Substitutions in a nanobody directed at a nuclear transport factor 2 family protein

The site on this nuclear transport factor 2 family protein, from a Chitinophagaceae bacterium, mixes aromatic and aliphatic side chains with acidic residues and exposed backbone. A binder must cover the nonpolar surface while compensating the polar groups for the water it displaces.

Target sequence: MNKSIAEFDAIRKTVDKYGEGISKGDIALLRSAFHPKAMMYGCHGESITMVEIEGLFSYVSAQESPLTTGEKHRYQITKMDLQGQVASVEVLQENCFGVHYVNYFQLLKIEGQWLIVSKAYDAVMTKESVQVTAQESKQVLAG

Starting nanobody (VHH) sequence: EVQLVESGGGLVQAGGSLRLSCVASGIITGFNFLAWYRQPPGNERDWVATIQGERLNYADSVKGRFTVSRDNAKNTLYLQMNSLEPEDTATYYCWDFNRDIWGQGTLVTVSS

In silico complex, binder last:
Amino acid sequence: MNKSIAEFDAIRKTVDKYGEGISKGDIALLRSAFHPKAMMYGCHGESITMVEIEGLFSYVSAQESPLTTGEKHRYQITKMDLQGQVASVEVLQENCFGVHYVNYFQLLKIEGQWLIVSKAYDAVMTKESVQVTAQESKQVLAG
Amino acid sequence: EVQLVESGGGLVQAGGSLRLSCVASGIITGFNFLAWYRQPPGNERDWVATIQGERLNYADSVKGRFTVSRDNAKNTLYLQMNSLEPEDTATYYCWDFNRDIWGQGTLVTVSS
Repeated sequence: MNKSIAEFDAIRKTVDKYGEGISKGDIALLRSAFHPKAMMYGCHGESITMVEIEGLFSYVSAQESPLTTGEKHRYQITKMDLQGQVASVEVLQENCFGVHYVNYFQLLKIEGQWLIVSKAYDAVMTKESVQVTAQESKQVLAG
Repeated sequence: EVQLVESGGGLVQAGGSLRLSCVASGIITGFNFLAWYRQPPGNERDWVATIQGERLNYADSVKGRFTVSRDNAKNTLYLQMNSLEPEDTATYYCWDFNRDIWGQGTLVTVSS
């Protein structure tokens, strides 16, 4: 009753608004995936982000979209858990403006719609990302 | 508390150049998403340029004329503005997305 194919499909559609919104630079689509009070939290090594979700929309709108640049942005749901009106989703994301992420979304069903209320993420470390971070951290810390 | 301080604004004739600086009082890294915005008199704040790691982006209106760069040793973000036009007149702000902080702005006035 609480878990059904239709509910999993509806949650997947919300996540697709996130992924396709970023790929197309479609801020209206991207915004439609989230509750207005949603928060975003994340880490890139020592860099911490803790902002209202409007920060995500500003971040995306301040860049040329993958559709325009040809960047191969893609994403995959790797875990989805649903209980009543609450869901938790794990999303792997590649080439999001040059960065790879693991996202942990929490969703609520509000007035019949699944909306993301929390986005927590960590950068997926690559050889190039690790090298750049270490060099910049060493320079800043030494300075 | 990290603060951002812009400088380098002033009065310049059309066709001229200016370099703006944004100095952070704390550590910034290549993972920090840093941006320049500008607010023309009586208008909304508009995006100008961004830098994160080696990734640079520019608004269409400034491509080919403006260059954003960073000096990690000085915790400083730069905006080199060439071929300035009267429409570039604005208060220029820097923004650190990760901390959600803004500088106080520096005024650029381009006369015809």

All structures and binding outcomes here are computed, with no experimental measurement behind them. Numbering is sequential along each chain and follows no antibody scheme, and residues belong to the binder unless marked as the target's. Each mutant is made from and compared with the incumbent, the best design so far.

The predicted annotation for N57L is affinity-reducing. In the starting design, N57 of CDR2 rests against target Q63, whereas the mutant cannot be placed reliably on the target. Leucine is similar in size but lacks the amide, which may suit this polar neighbour better. The starting design is kept.

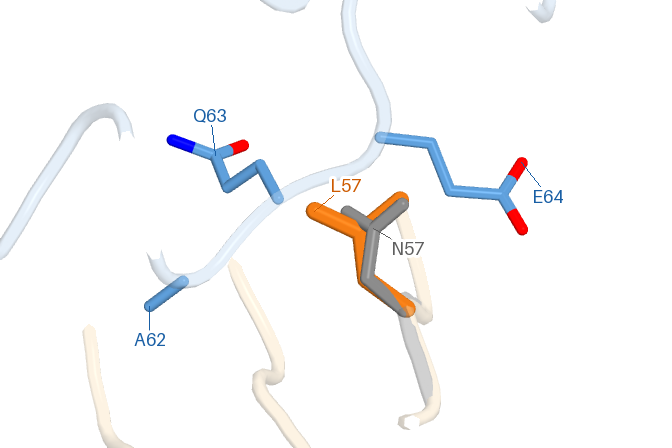
N57L overlaid on the earlier complex near target A62, Q63 and E64, with the old side chain gray, the new one orange and target residues blue. Only one of the repeated predictions is pictured each time, with dashes for its possible hydrogen bonds; some don't hold up in repeat predictions, and the text doesn't count them.

When N98T/D100Q is introduced into the incumbent, predicted binding is weakened. In CDR3, N98 hydrogen-bonds to target T49 and D100 lies against target V51, both strand residues. The mutant has no dependable binding geometry, and this pair alone cannot show which substitution is responsible. Neither is kept.

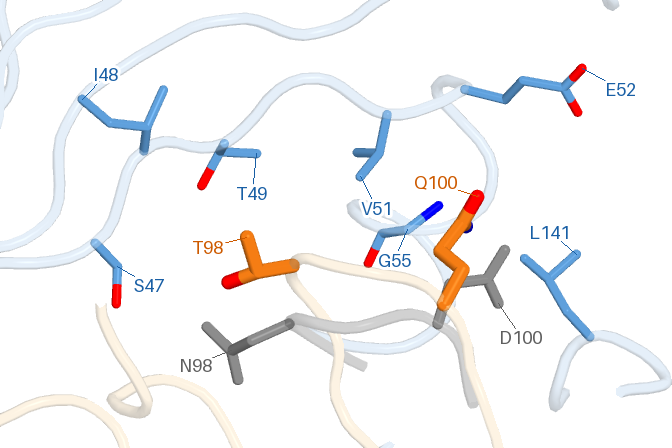
N98T/D100Q with target S47, T49, V51 and E52.

Against the target, D100Q alone is predicted to perform worse than the incumbent. The model is again too uncertain to show what becomes of the contact with target V51. This substitution is thus unfavorable without N98T, perhaps because glutamine is too long for the position, and it is discarded.

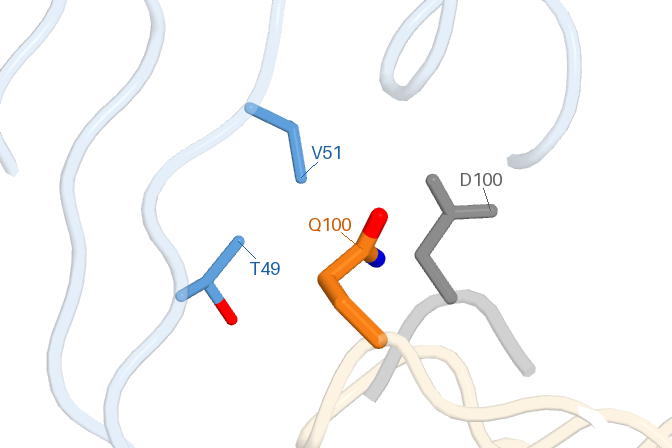
D100Q beside target T49 and V51.

As a result of T50S, predicted affinity is gained. T50 in CDR2 both touches target A62 and hydrogen-bonds to its backbone, while serine keeps only the hydrogen bond. The hydroxyl appears to be the useful part, and the threonine methyl may crowd the end of the target helix. This mutant becomes the incumbent.

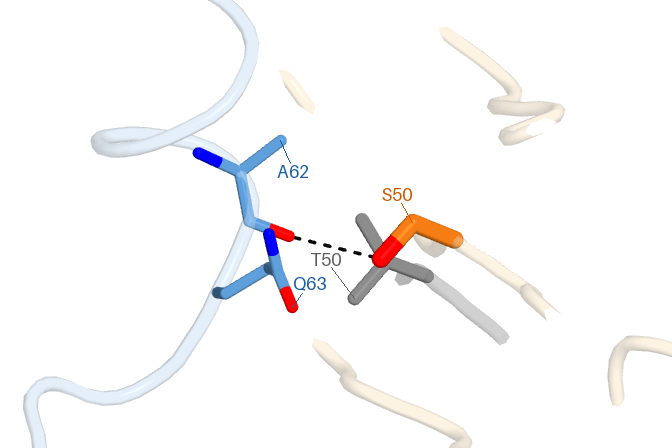
T50S beside target A62 and Q63.

Consider G30K/F97Y, which leaves computed binding about the same. G30 in CDR1 has no persistent contact in the incumbent, and lysine adds a hydrogen bond to target T133. In CDR3, Y97 keeps the contacts of F97 with target M40, G55 and Y59 but loses target T49. The changes may cancel or may each matter little, and the incumbent stands.

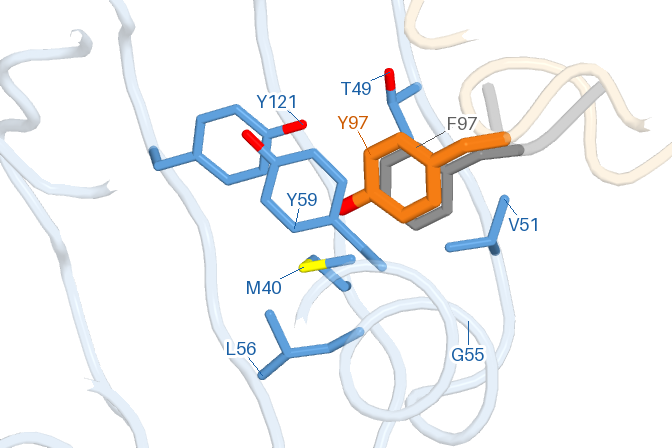
F97Y among target M40, T49, G55, Y59 and Y121.

For E54F/F97K, the predicted annotation is strongly affinity-reducing. E54 in CDR2 touches target V132 in the incumbent, and F97 occupies the largely nonpolar patch around target M40 and Y59. No credible complex emerges for the mutant, which is dropped. Burying a charge in place of a ring is a plausible cost, although E54F may contribute.

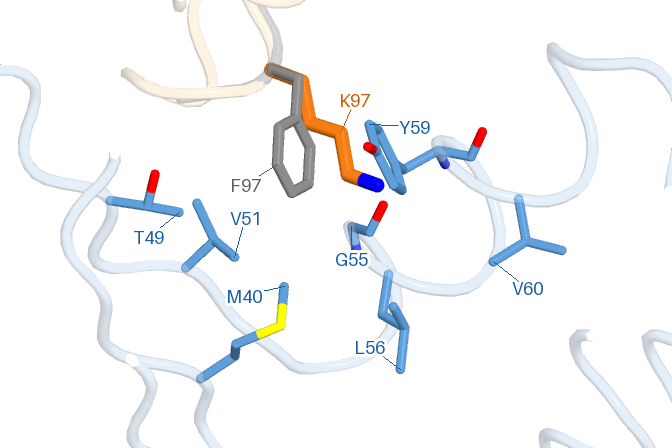
F97K overlaid on the earlier complex, with target M40, T49, G55 and Y59.

When I28N/N32F is introduced, modelled binding is greatly improved. Position 28 of CDR1 has no lasting contact before or after. N32 only grazes target S47, whereas F32 lies against target H44, Y59 and V99. The nanobody also shifts: framework Y37 and W47 gain hydrogen bonds to the backbone of target S58 and A62, respectively, and W47 meets target Q63. Meanwhile F31 leaves target H44 and M125, and F97 leaves target G55. Burial of the new ring is a reasonable explanation, but its effect is not separated from that of I28N. Both are carried forward.

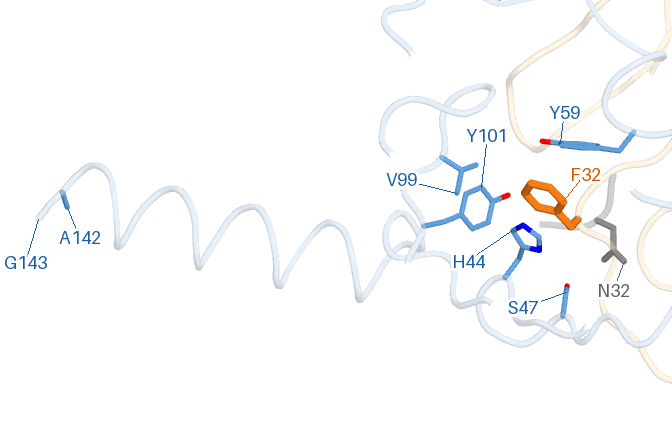
N32F with target H44, S47, Y59 and V99.

Against the target, S50I/R55M is predicted to fare far worse than the incumbent. S50 hydrogen-bonds to the backbone of target A62. R55, also in CDR2, forms a salt bridge with target E71, hydrogen-bonds to the backbone of target F97 and lies along target F97 and G98. The mutant finds no convincing placement, plausibly because hydrophobic side chains cannot supply these polar bonds, and it is not kept.

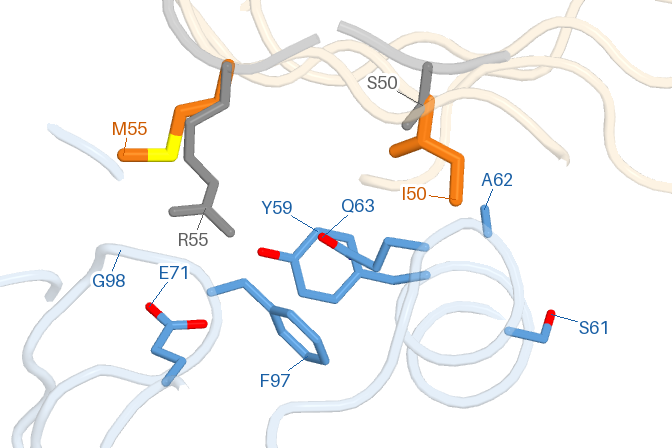
S50I/R55M overlaid on the earlier complex, with target A62, E71, F97 and G98.

As a result of F32W, predicted affinity is reduced. Tryptophan touches target H44, Y59 and V99 just as phenylalanine does, so the contacts do not explain the loss. The larger ring may fit less comfortably, and F32 stays.

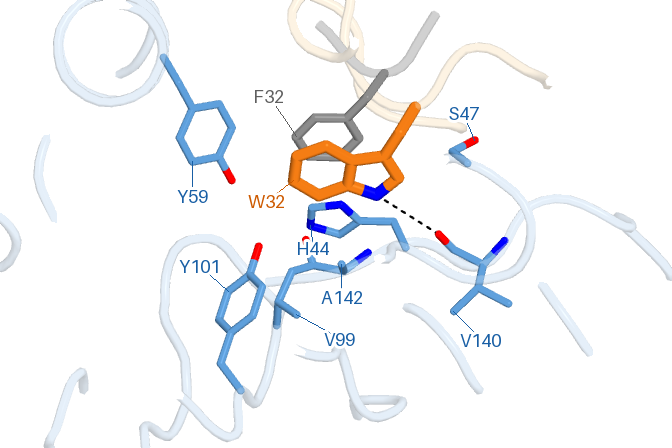
F32W with target H44, Y59, V99 and Y101.

Next is F31V/S50G, which is expected to hurt binding severely. Position 31 in CDR1 only brushes target S47 with either side chain. Glycine at position 50 loses the hydrogen bond to the backbone of target A62, and W47 loses its own bond to that backbone. This suggests a role for the missing hydroxyl, although F31V cannot be cleared. The incumbent is unchanged.

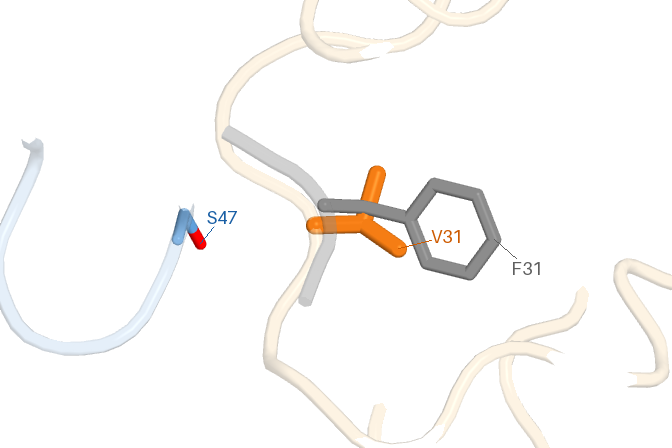
F31V beside target S47.

The computed annotation for F32A/F97Y is strongly affinity-reducing. In the incumbent, both rings touch target H44 and Y59, with F32 also reaching target V99 and F97 reaching target M40 and T49. The mutant has no well-defined bound arrangement and is set aside. Alanine probably leaves the F32 patch uncovered, though the pair does not isolate that effect.

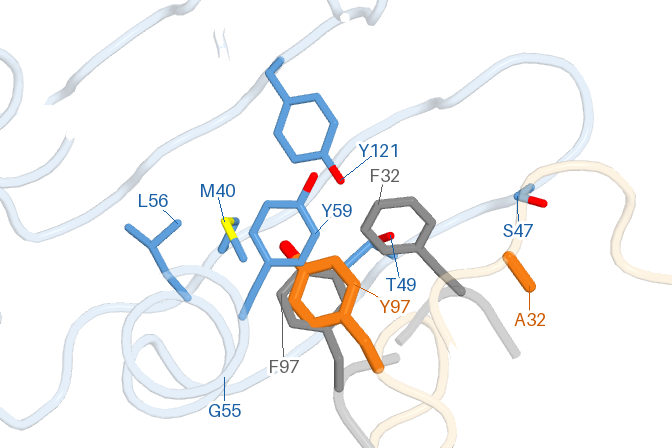
F32A/F97Y with target M40, S47, T49, Y59 and Y121.

When F97Y/D100N is introduced, predicted binding is improved. Y97 retains the ring contacts with target M40, H44, T49 and Y59 and adds a hydrogen bond to target Y121. N100 still rests on target V51, now without a charge. The Y121 bond is absent from G30K/F97Y, so it may depend on the shift that accompanies I28N/N32F. Either substitution could supply the gain, and together they form the new incumbent.

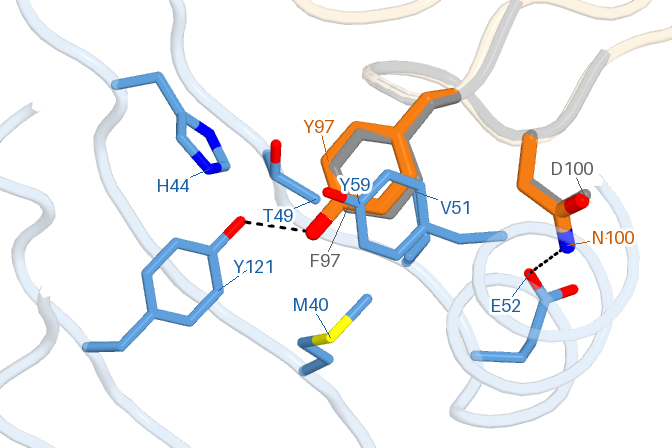
F97Y/D100N with target M40, H44, T49, V51, Y59 and Y121.

Against the target, N98H is predicted to perform worse than the incumbent. Histidine trades the hydrogen bond to target T49 for a hydrogen bond and ring contact with target H44. Neighbouring Y97 gains target G55 but loses target H44, T49 and the bond to target Y121. The bulkier residue appears to displace its neighbour, and N98 is retained.

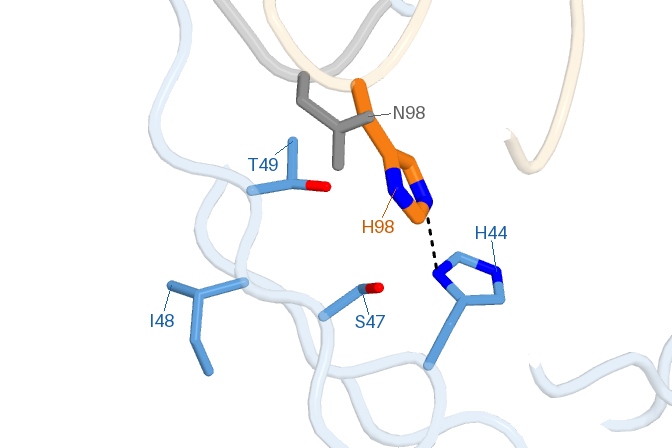
N98H beside target H44, S47, I48 and T49.

As a result of F32I/R55N, much predicted affinity is lost. Isoleucine lacks the flat ring that meets target H44, Y59 and V99, and asparagine has neither the reach nor the charge to form a salt bridge with target E71. Either could matter, but the modelled complex is too uncertain to distinguish them. Both are discarded.

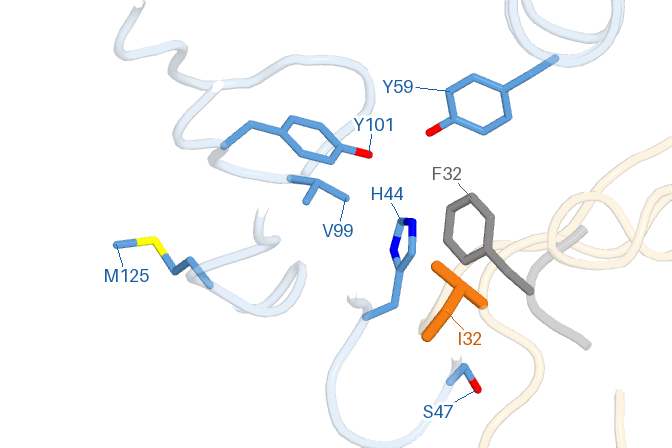
F32I with target H44, Y59, V99 and Y101.

Consider Q52M, which sharply weakens computed binding. Q52 in CDR2 hydrogen-bonds to target Y59 and to the backbone of target F97. Methionine touches both residues and target V99 but makes neither bond. Nonpolar contact seems a poor exchange here, probably because it leaves covered polar groups without partners. Q52 stays.

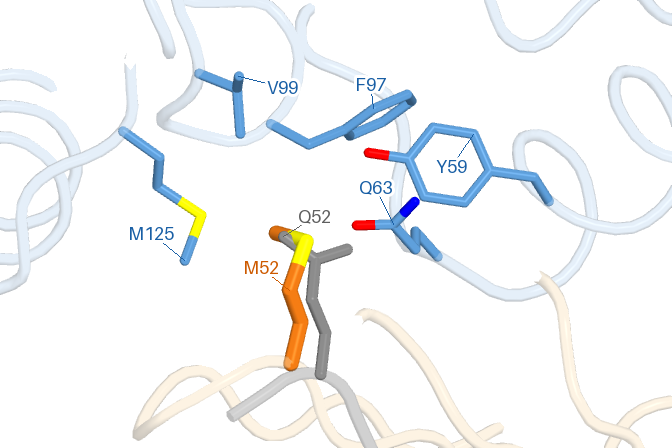
Q52M with target Y59, F97 and V99.

For F32N/N98H, the predicted annotation is strongly affinity-reducing. N32 gives up target H44, Y59 and V99 for a hydrogen bond to target S47, while H98 touches target H44 and keeps a bond to target T49. The nanobody shifts, so that N57 bonds to the backbone of target E64 and Y97 meets target G55, but Y37, W47 and Q52 lose their bonds to the target backbone. This is consistent with F32 setting the orientation, although N98H is also unfavorable alone. The incumbent is retained.

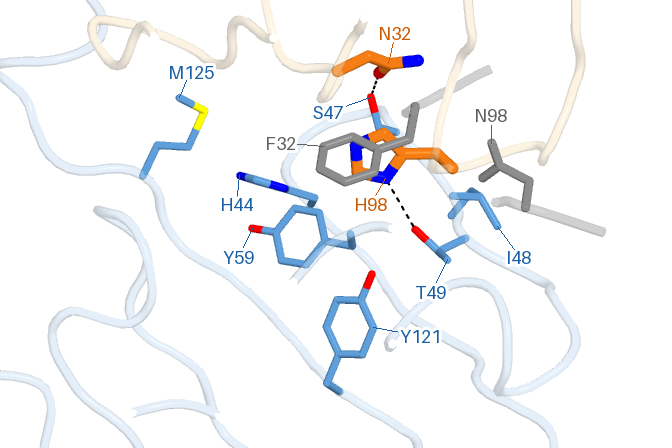
F32N/N98H with target H44, S47, T49 and Y59.

The best design overall carries I28N/N32F/T50S/F97Y/D100N. It is predicted to bind far better than the starting nanobody, with moderate confidence in the modelled interface.

Final sequence: EVQLVESGGGLVQAGGSLRLSCVASGINTGFFFLAWYRQPPGNERDWVASIQGERLNYADSVKGRFTVSRDNAKNTLYLQMNSLEPEDTATYYCWDYNRNIWGQGTLVTVSS

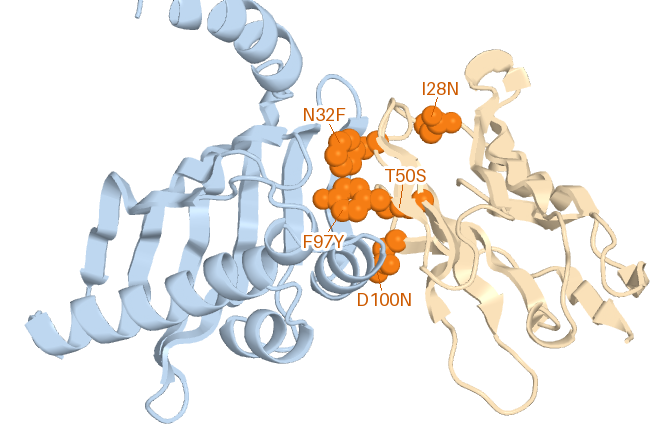
The whole final complex, with the target pale blue, the binder pale orange and side chains that differ from the start as orange spheres.

The predictions favor aromatic rings over the surface around target H44 and Y59: phenylalanine at position 32 and, in the final orientation, tyrosine at position 97, within reach of target Y121. F33 and W95 add contacts along the target helix, though neither is varied. Around this core they favor specific polar partners: a small hydroxyl at position 50 for the backbone of target A62, glutamine at 52 for target Y59 and the backbone of target F97, arginine at 55 for target E71, and asparagines at 57, 98 and 100. Framework Y37 and W47 also bond to the helix backbone. Support for R55, Y97 and N100 comes only from paired substitutions.

The predictions disfavor hydrophobic replacements for the polar CDR2 contacts and extra bulk at positions 32, 98 and 100. On the evidence of paired substitutions, they also disfavor removing the ring at position 32 or 97. A new contact tends to be a poor trade when it costs the hydrogen bonds that appear to hold the nanobody in place.